# Replacing residues in a nanobody against a DUF4440 protein

The target was a metazoan DUF4440 domain-containing protein: MSTLKDEIEACNVKFMAAFDKGDMAALSLCYSEDCKLMPTGAGVMEGREAVPKIFQSVRDAGATKVVLRTVEVGPMGGGDVVYERGSYTFYKGDGSTFDDGKYVVIWKRIGGQLYLYTDIFNTNGSQ

The starting nanobody, numbered sequentially along its chain, was: QVQLQESGGGLVQAGGSLRLSCAASGSISTFLGLGWYRQAPGKQRELVAVIEILQTKYADSVKGRFTISRDNAKNTVYLQMDSLRPEDTAVYYCNAKDDGGDANQYWGQGTQVTVSS

The two are predicted to dock like this:
Amino acid sequence: MSTLKDEIEACNVKFMAAFDKGDMAALSLCYSEDCKLMPTGAGVMEGREAVPKIFQSVRDAGATKVVLRTVEVGPMGGGDVVYERGSYTFYKGDGSTFDDGKYVVIWKRIGGQLYLYTDIFNTNGSQ
Amino acid sequence: QVQLQESGGGLVQAGGSLRLSCAASGSISTFLGLGWYRQAPGKQRELVAVIEILQTKYADSVKGRFTISRDNAKNTVYLQMDSLRPEDTAVYYCNAKDDGGDANQYWGQGTQVTVSS
Repeated sequence: MSTLKDEIEACNVKFMAAFDKGDMAALSLCYSEDCKLMPTGAGVMEGREAVPKIFQSVRDAGATKVVLRTVEVGPMGGGDVVYERGSYTFYKGDGSTFDDGKYVVIWKRIGGQLYLYTDIFNTNGSQ
Repeated sequence: QVQLQESGGGLVQAGGSLRLSCAASGSISTFLGLGWYRQAPGKQRELVAVIEILQTKYADSVKGRFTISRDNAKNTVYLQMDSLRPEDTAVYYCNAKDDGGDANQYWGQGTQVTVSS
């Protein structure tokens, strides 16, 4: 039987594959329709339409690959809301680090499937 | 549509400092690219500094001397220029990109910086 952490990590595998391919449509579908994204240096960006703006900008700046490392996962309330804390590394095409940082995200289970609802990520580097 | 207006340029002696400001007519909080470029007489416009989604970049010639920053509450981008040199003499332009692409890109009219020896 899968643990909740196993479910979250499987969702993150889909996220990483979509980002690595540059597939912004697939990446957007990882998020709920009413998602909130809070990248380093910008204000809150709302809705699935924010997803390609943010992550295409990251790719345009030089990142071609992302690794997500789940550290902590737990259910909230009745389990339809799940928090995750983790770290990320974005890599350039030559394999060197573009950026590394950490995140806290809130997932929502909608129709049995987990979607990213609130996503804040914050670089470890200087901005 | 956003309009950008630079200020803070002027004449300064070598070794001095200036702080450039770029006031936007609207919110810049969701802009994913904010930068400063400069153009010296007879030269092509060149990147000075840019704040991107996860990185801040500087031209090699200004690293350690210039600092870019943004204040989303004031809709303003700053360029702090320290240890100025005569070769920093140029018109400085503010640039803002709504997303990571060039399609929604805005430019200011420029402010002159002159560094005397």

Every structure, and every gain, loss or retention of binding, was computed rather than measured.

1. The first design changed the binder's S to A at position 29 in CDR1 and L to F at position 54 in CDR2. S29 had formed a backbone hydrogen bond with target G43, while L54 lay against target V58, F90, F98, D99 and F121. The pair was predicted to be harmful, so the starting sequence remained the baseline. No reliable complex emerged. Phenylalanine may have been too bulky for leucine's largely hydrophobic niche, but the two effects could not be separated.

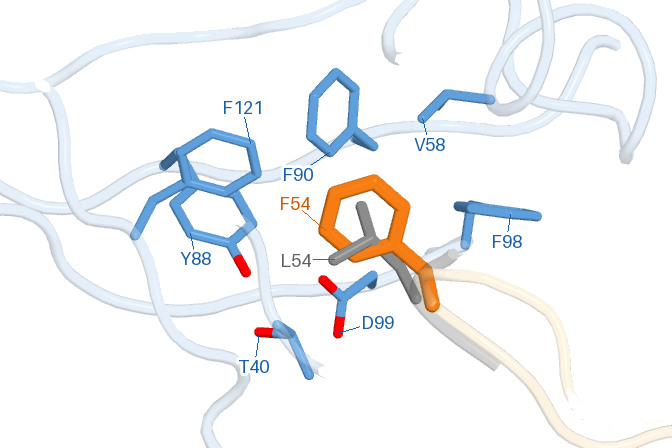
L to F at binder position 54, with the old side chain gray, the new one orange and target residues, including V58, F90, F98 and F121, blue. These views use one predicted model apiece and draw its polar contacts as dashes; the text follows the consensus of the predictions, so the two can differ.

2. Next came E to K at position 52 in CDR2, where glutamate had only grazed target A61 and Q127. The modelled interaction got stronger, and this design became the baseline. Lysine itself just brushed target T40 and G41, but binder L54 gained a backbone hydrogen bond with T40. Meanwhile L54 lost contact with target V58 and F98, and binder I53 with target I54. The charge reversal may have acted indirectly, by changing how CDR2 sat against the target loop.

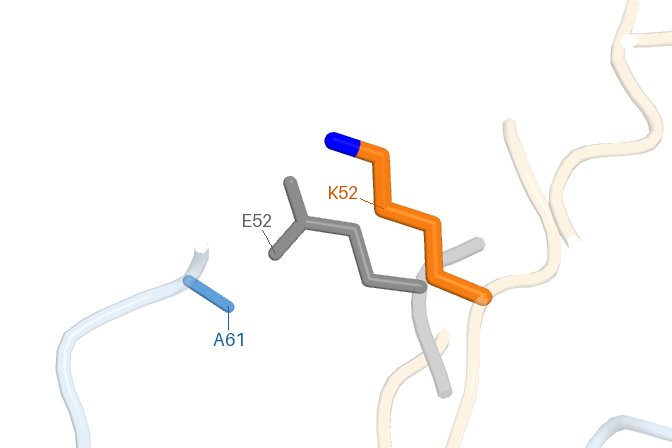
E to K at binder position 52, beside target A61.

3. In CDR3, G to D at position 101 replaced a residue with no consistent target contact. The replacement was predicted to be harmless but brought no gain, and it was not kept. The aspartate sat near the similarly charged target D60, and binder D98 lost a salt bridge to target K53. Both changes looked unfavorable, so the contacts did not explain the neutral result.

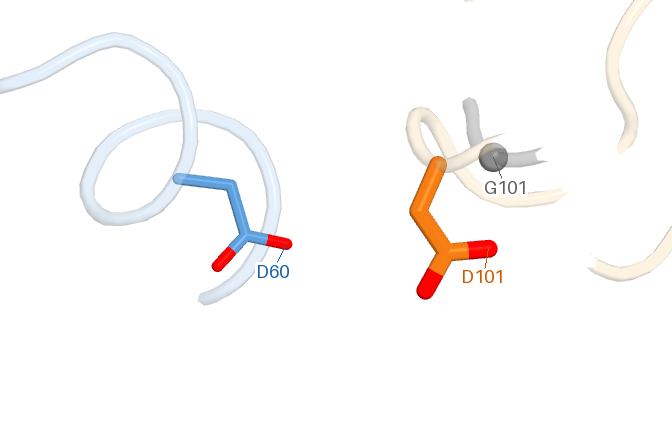
G to D at binder position 101, beside target D60.

4. The replacement I to L at position 53 altered a CDR2 residue that rested on target P39 and V58. It was predicted to diminish binding, and I53 stayed. The binder could no longer be placed with confidence. Since the two side chains share their size and hydrophobic character, the shape of isoleucine, which branches closer to the backbone, probably mattered.

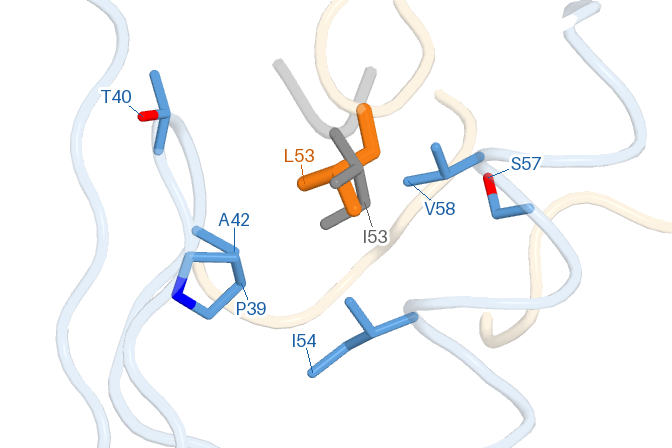
I to L at binder position 53, near target P39, I54, S57 and V58.

5. Two CDR2 replacements followed, I to R at position 51 and T to N at position 56. I51 had leaned on target G41, and T56 had just reached target Q127. The pair was predicted to be tolerated, with no advantage, and the baseline stood. R51 and N56 touched those same partners lightly, while binder I53 regained contact with target I54. Both positions seemed peripheral enough to accept different chemistry.

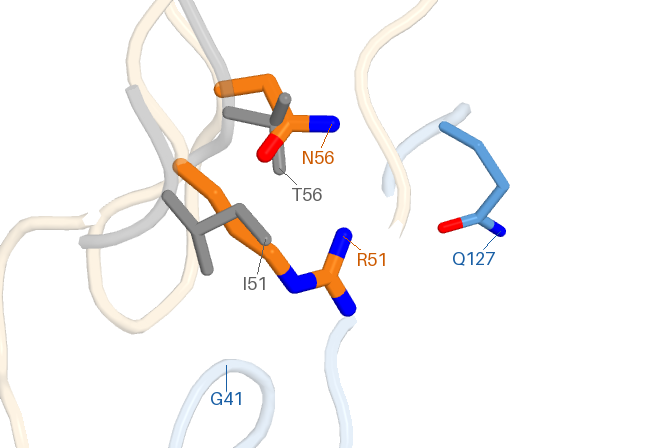
I to R at binder position 51 and T to N at position 56, with target G41 and Q127.

6. This design combined T to I at position 30 with L to S at position 54. T30, in CDR1, had contacted target M45; L54 had hydrogen-bonded to the backbone of target T40 and nestled against target T40, F90, D99 and F121. The predicted effect was strongly negative, and both were discarded. No dependable binding arrangement was found. A small, polar serine would probably cover the aromatic patch poorly, although I30 may also have contributed.

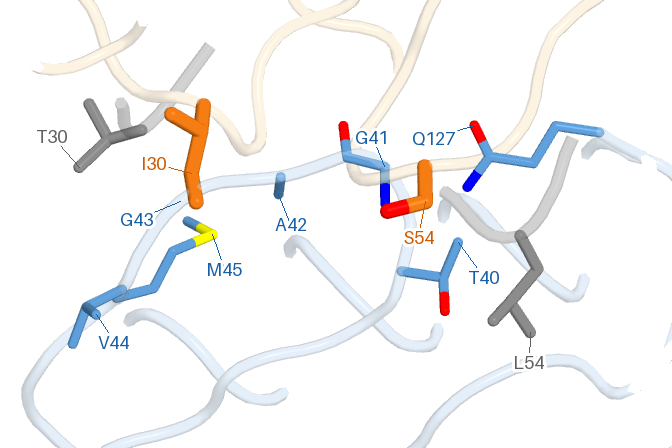
L to S at binder position 54 and T to I at position 30, laid onto the baseline pose near target T40, G43 and M45.

7. Adjacent CDR2 residues were changed together, I to M at position 53 and Q to L at position 55. I53 had met target P39 and V58, and Q55 had lain against target F98. The modelled interaction got much weaker, leaving the baseline as it was. With the complex uncertain, no new contacts could be assigned. Flexible methionine may have fitted less snugly than isoleucine, or position 55 may have needed its polar amide.

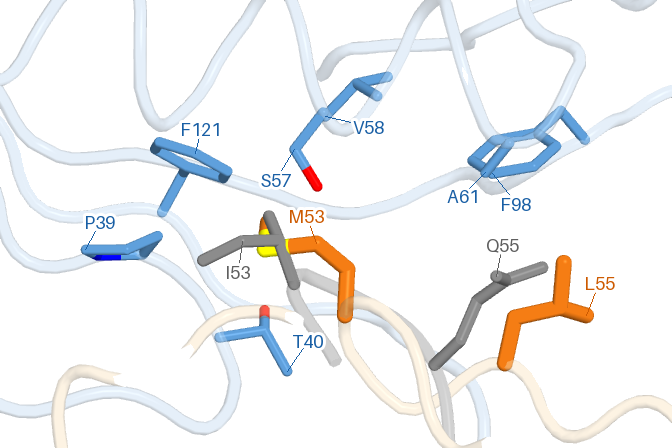
I to M at binder position 53 and Q to L at position 55, near target P39, V58 and F98.

8. Another CDR2 pair was L to E at position 54 and Q to I at position 55. Leucine had engaged target T40, F90, D99 and F121, and glutamine target F98. This combination was predicted to be very damaging and was dropped. It yielded no trustworthy structure of the complex. Placing a negative charge among aromatic rings and near target D99 was a plausible cause, though I55 could have shared the blame.

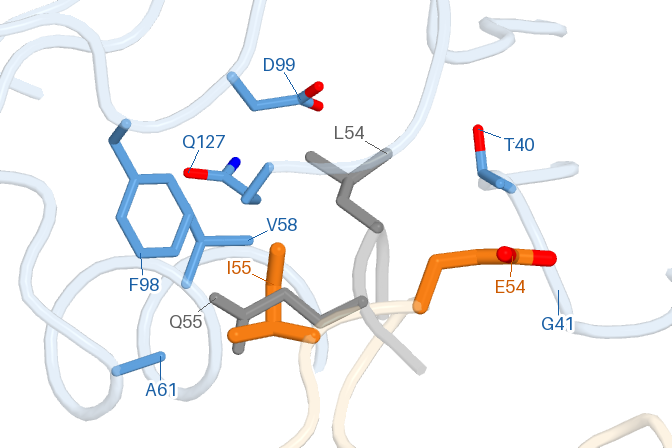
L to E at binder position 54 and Q to I at position 55, near target T40, F98 and D99.

9. In CDR3, G to L at position 100 was paired with A to E at position 103. Neither original residue had made a lasting target contact. The design was predicted to boost binding greatly and became the baseline. L100 settled against K53, Q56 and S57 on a target helix, whereas E103 found no regular partner. Binder L32 lost contact with target M45, and binder D98 its salt bridge to target K53. The added packing by leucine probably outweighed these losses, but this design alone could not divide the credit.

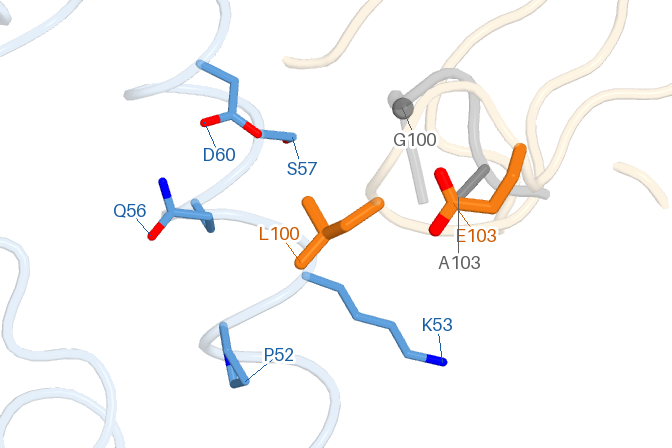
G to L at binder position 100 and A to E at position 103, with the old binder laid onto the new pose near target K53, Q56 and S57.

10. The replacement L to G at position 100 removed the side chain lying on target K53, Q56 and S57 while leaving binder E103 in place. It was predicted to diminish binding sharply, so L100 was retained. Glycine made no persistent contact, although binder L32 returned to target M45. This comparison isolated leucine and pointed to it as the main source of the preceding gain, probably through burial of surface along the helix.

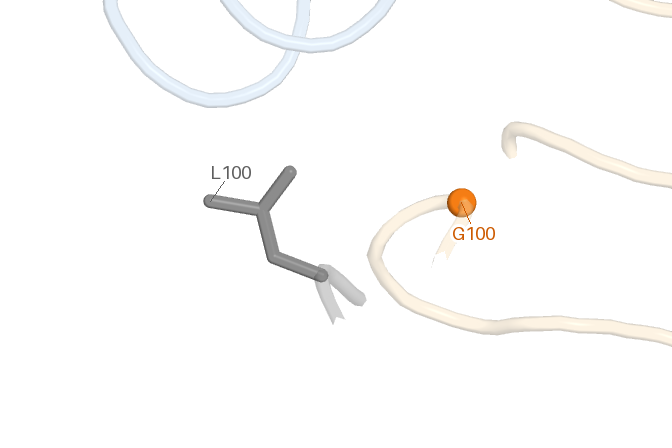
L to G at binder position 100, with the old binder laid onto the new pose.

11. Two binder leucines were replaced at once, L to D at position 54 and L to F at position 100. L54 had joined target T40 through the backbone and touched target F90 and F121; L100 had covered target K53, Q56 and S57. The pair was predicted to be highly harmful, and neither was adopted. The binder's placement became uncertain. Aspartate likely suited the aromatic patch badly, and the separate effect of F100 remained unknown.

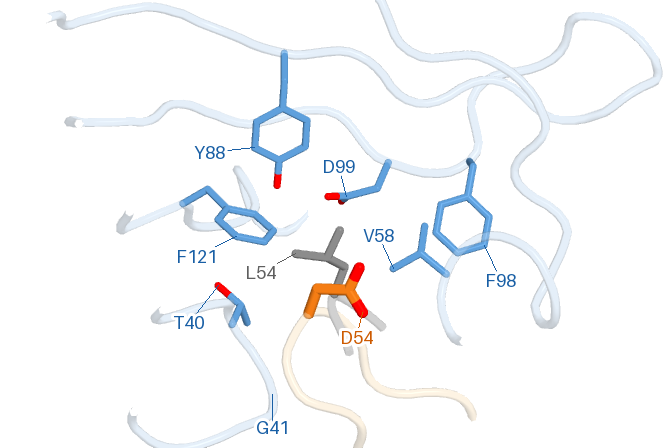
L to D at binder position 54, laid onto the baseline pose near target T40, F98, D99 and F121.

12. The replacement L to F at position 54 was then made alone, at the residue that contacted target T40, F90 and F121. The modelled interaction became far weaker, and leucine stayed. No convincing complex was obtained. Hydrophobicity alone thus appeared insufficient here: the larger, rigid ring may have crowded the site and disturbed the backbone hydrogen bond to target T40.

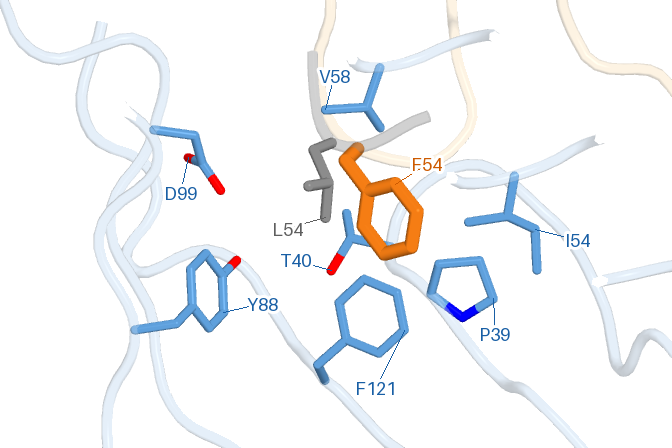
L to F at binder position 54, laid onto the baseline pose near target T40, V58, Y88 and F121.

13. In CDR1, T to R at position 30 accompanied F to L at position 31. T30 had rested against target M45, and F31 had skimmed target G41 and A42. A large negative effect was predicted, and the design was set aside. R30 only brushed target V44 and M45, and L31 had no stable contact. Binder L32 shifted from target K53 to M45, while binder S29 and R70 gained packing against target G43 and A42, respectively. CDR1 may have settled into a poorer arrangement, through either replacement or both.

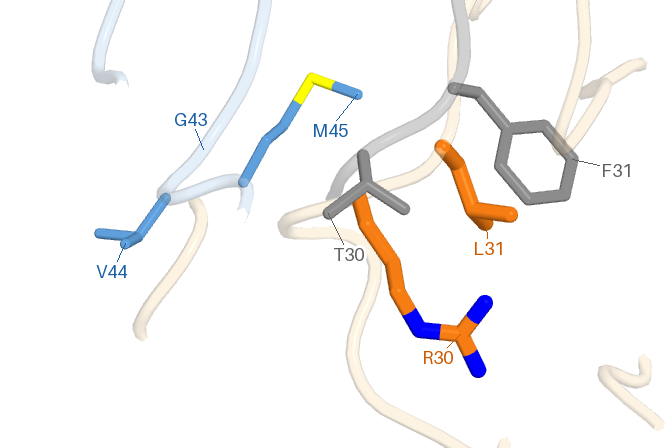
T to R at binder position 30 and F to L at position 31, with target G43, V44 and M45.

14. This design carried K to W at position 52 and Q to V at position 55, both in CDR2. K52 had lightly touched target T40, G41 and A61, and Q55 had contacted target F98. Together they were predicted to be severely damaging, so the baseline held. No binding mode could be assigned reliably. Tryptophan's bulk, the lost positive charge or valine's shorter reach could each have unsettled the loop.

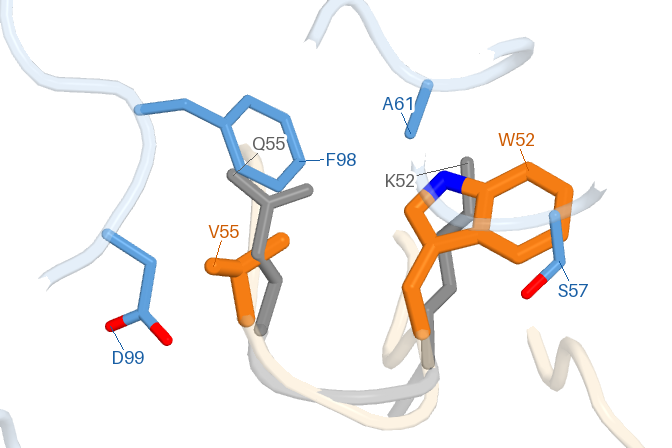
K to W at binder position 52 and Q to V at position 55, near target S57, A61 and F98.

15. A single replacement, K to A at position 52, shortened the residue that grazed target T40, G41 and A61. It was predicted to diminish binding greatly, and K52 was kept. Alanine still brushed target T40 and G41, but binder L100 lost contact with target K53 and Q56. Binder D99 exchanged its packing against target K53 for a hydrogen bond involving the backbone, and binder Q55 gained one to the backbone of target F98. Because lysine outperformed both glutamate and alanine, its benefit probably went beyond removing an acid; its length or charge may have helped position the binder.

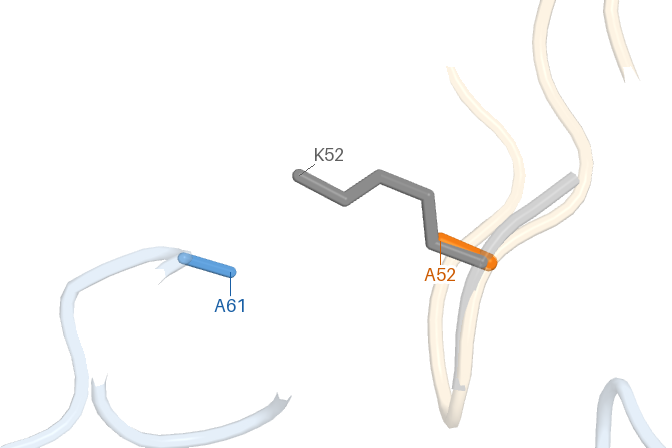
K to A at binder position 52, beside target A61.

16. The binder next received T to I at position 30 in CDR1 and D to V at position 99 in CDR3. The old residues had lain against target M45 and K53, respectively. The predicted effect was heavily negative, and neither replacement was carried forward. The complex was too uncertain for its contacts to be read. Valine removed a negative charge beside a target lysine, and isoleucine removed threonine's hydroxyl; either loss might have mattered.

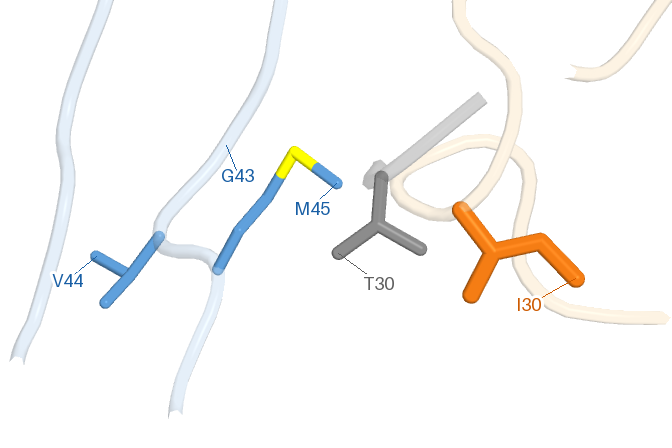
T to I at binder position 30, laid onto the baseline pose with target G43, V44 and M45.

17. The replacement L to I at position 100 changed the branching of the CDR3 side chain that met target K53, Q56 and S57. The modelled interaction got weaker, and the baseline was unchanged. Isoleucine kept the contacts with target Q56 and S57 but lost K53. Leucine, which branches farther from the backbone, apparently spanned this stretch of helix better, while isoleucine's partial coverage could explain why it cost less than glycine.

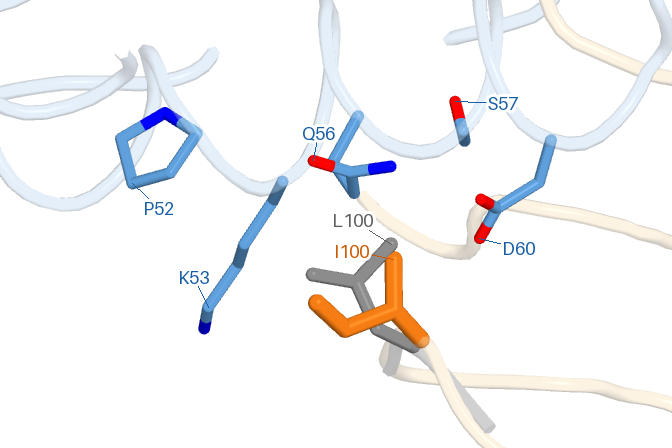
L to I at binder position 100, near target K53, Q56 and S57.

The best design overall was design 9, which carried E to K at position 52, G to L at position 100 and A to E at position 103. It was predicted to bind far better than the starting nanobody, and its interface was modelled with confidence.

Its sequence was: QVQLQESGGGLVQAGGSLRLSCAASGSISTFLGLGWYRQAPGKQRELVAVIKILQTKYADSVKGRFTISRDNAKNTVYLQMDSLRPEDTAVYYCNAKDDLGDENQYWGQGTQVTVSS

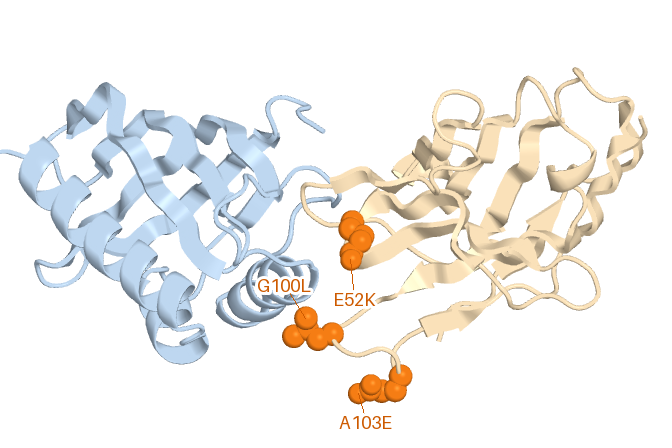
The whole final complex, with the target pale blue, the binder pale orange and the side chains that differ from the start shown as orange spheres.

Against this target, the predictions favored aliphatic side chains of particular shapes at three binder positions. In CDR2, I53 fitted against target P39 and V58, and L54 met target F90 and F121 while its backbone bonded to target T40. In CDR3, L100 covered K53, Q56 and S57 of the target helix, showing that polar residues can offer a packing surface through their carbon atoms. Lysine was also favored at binder position 52, despite its slight direct contact.

Around this core, binder S29 and framework R70 hydrogen-bonded to the target backbone at G43 and G41, respectively. Binder T30 contacted target M45, binder Q55 met target F98, and binder L32 and D99 lay against target K53. The predictions supported keeping the binder's polar T30, Q55 and D99, although these were only ever replaced alongside another residue. Binder positions 51, 56 and 101 accepted the changes tried, and no separate benefit was shown for E103.

The predictions argued against glutamate or alanine at binder position 52, glycine at 100, and phenylalanine at 54, as well as small polar or acidic residues at 54 on the evidence of paired replacements. They disfavored even exchanges between leucine and isoleucine at 53 and 100, suggesting that this surface selected for side-chain shape as well as hydrophobicity.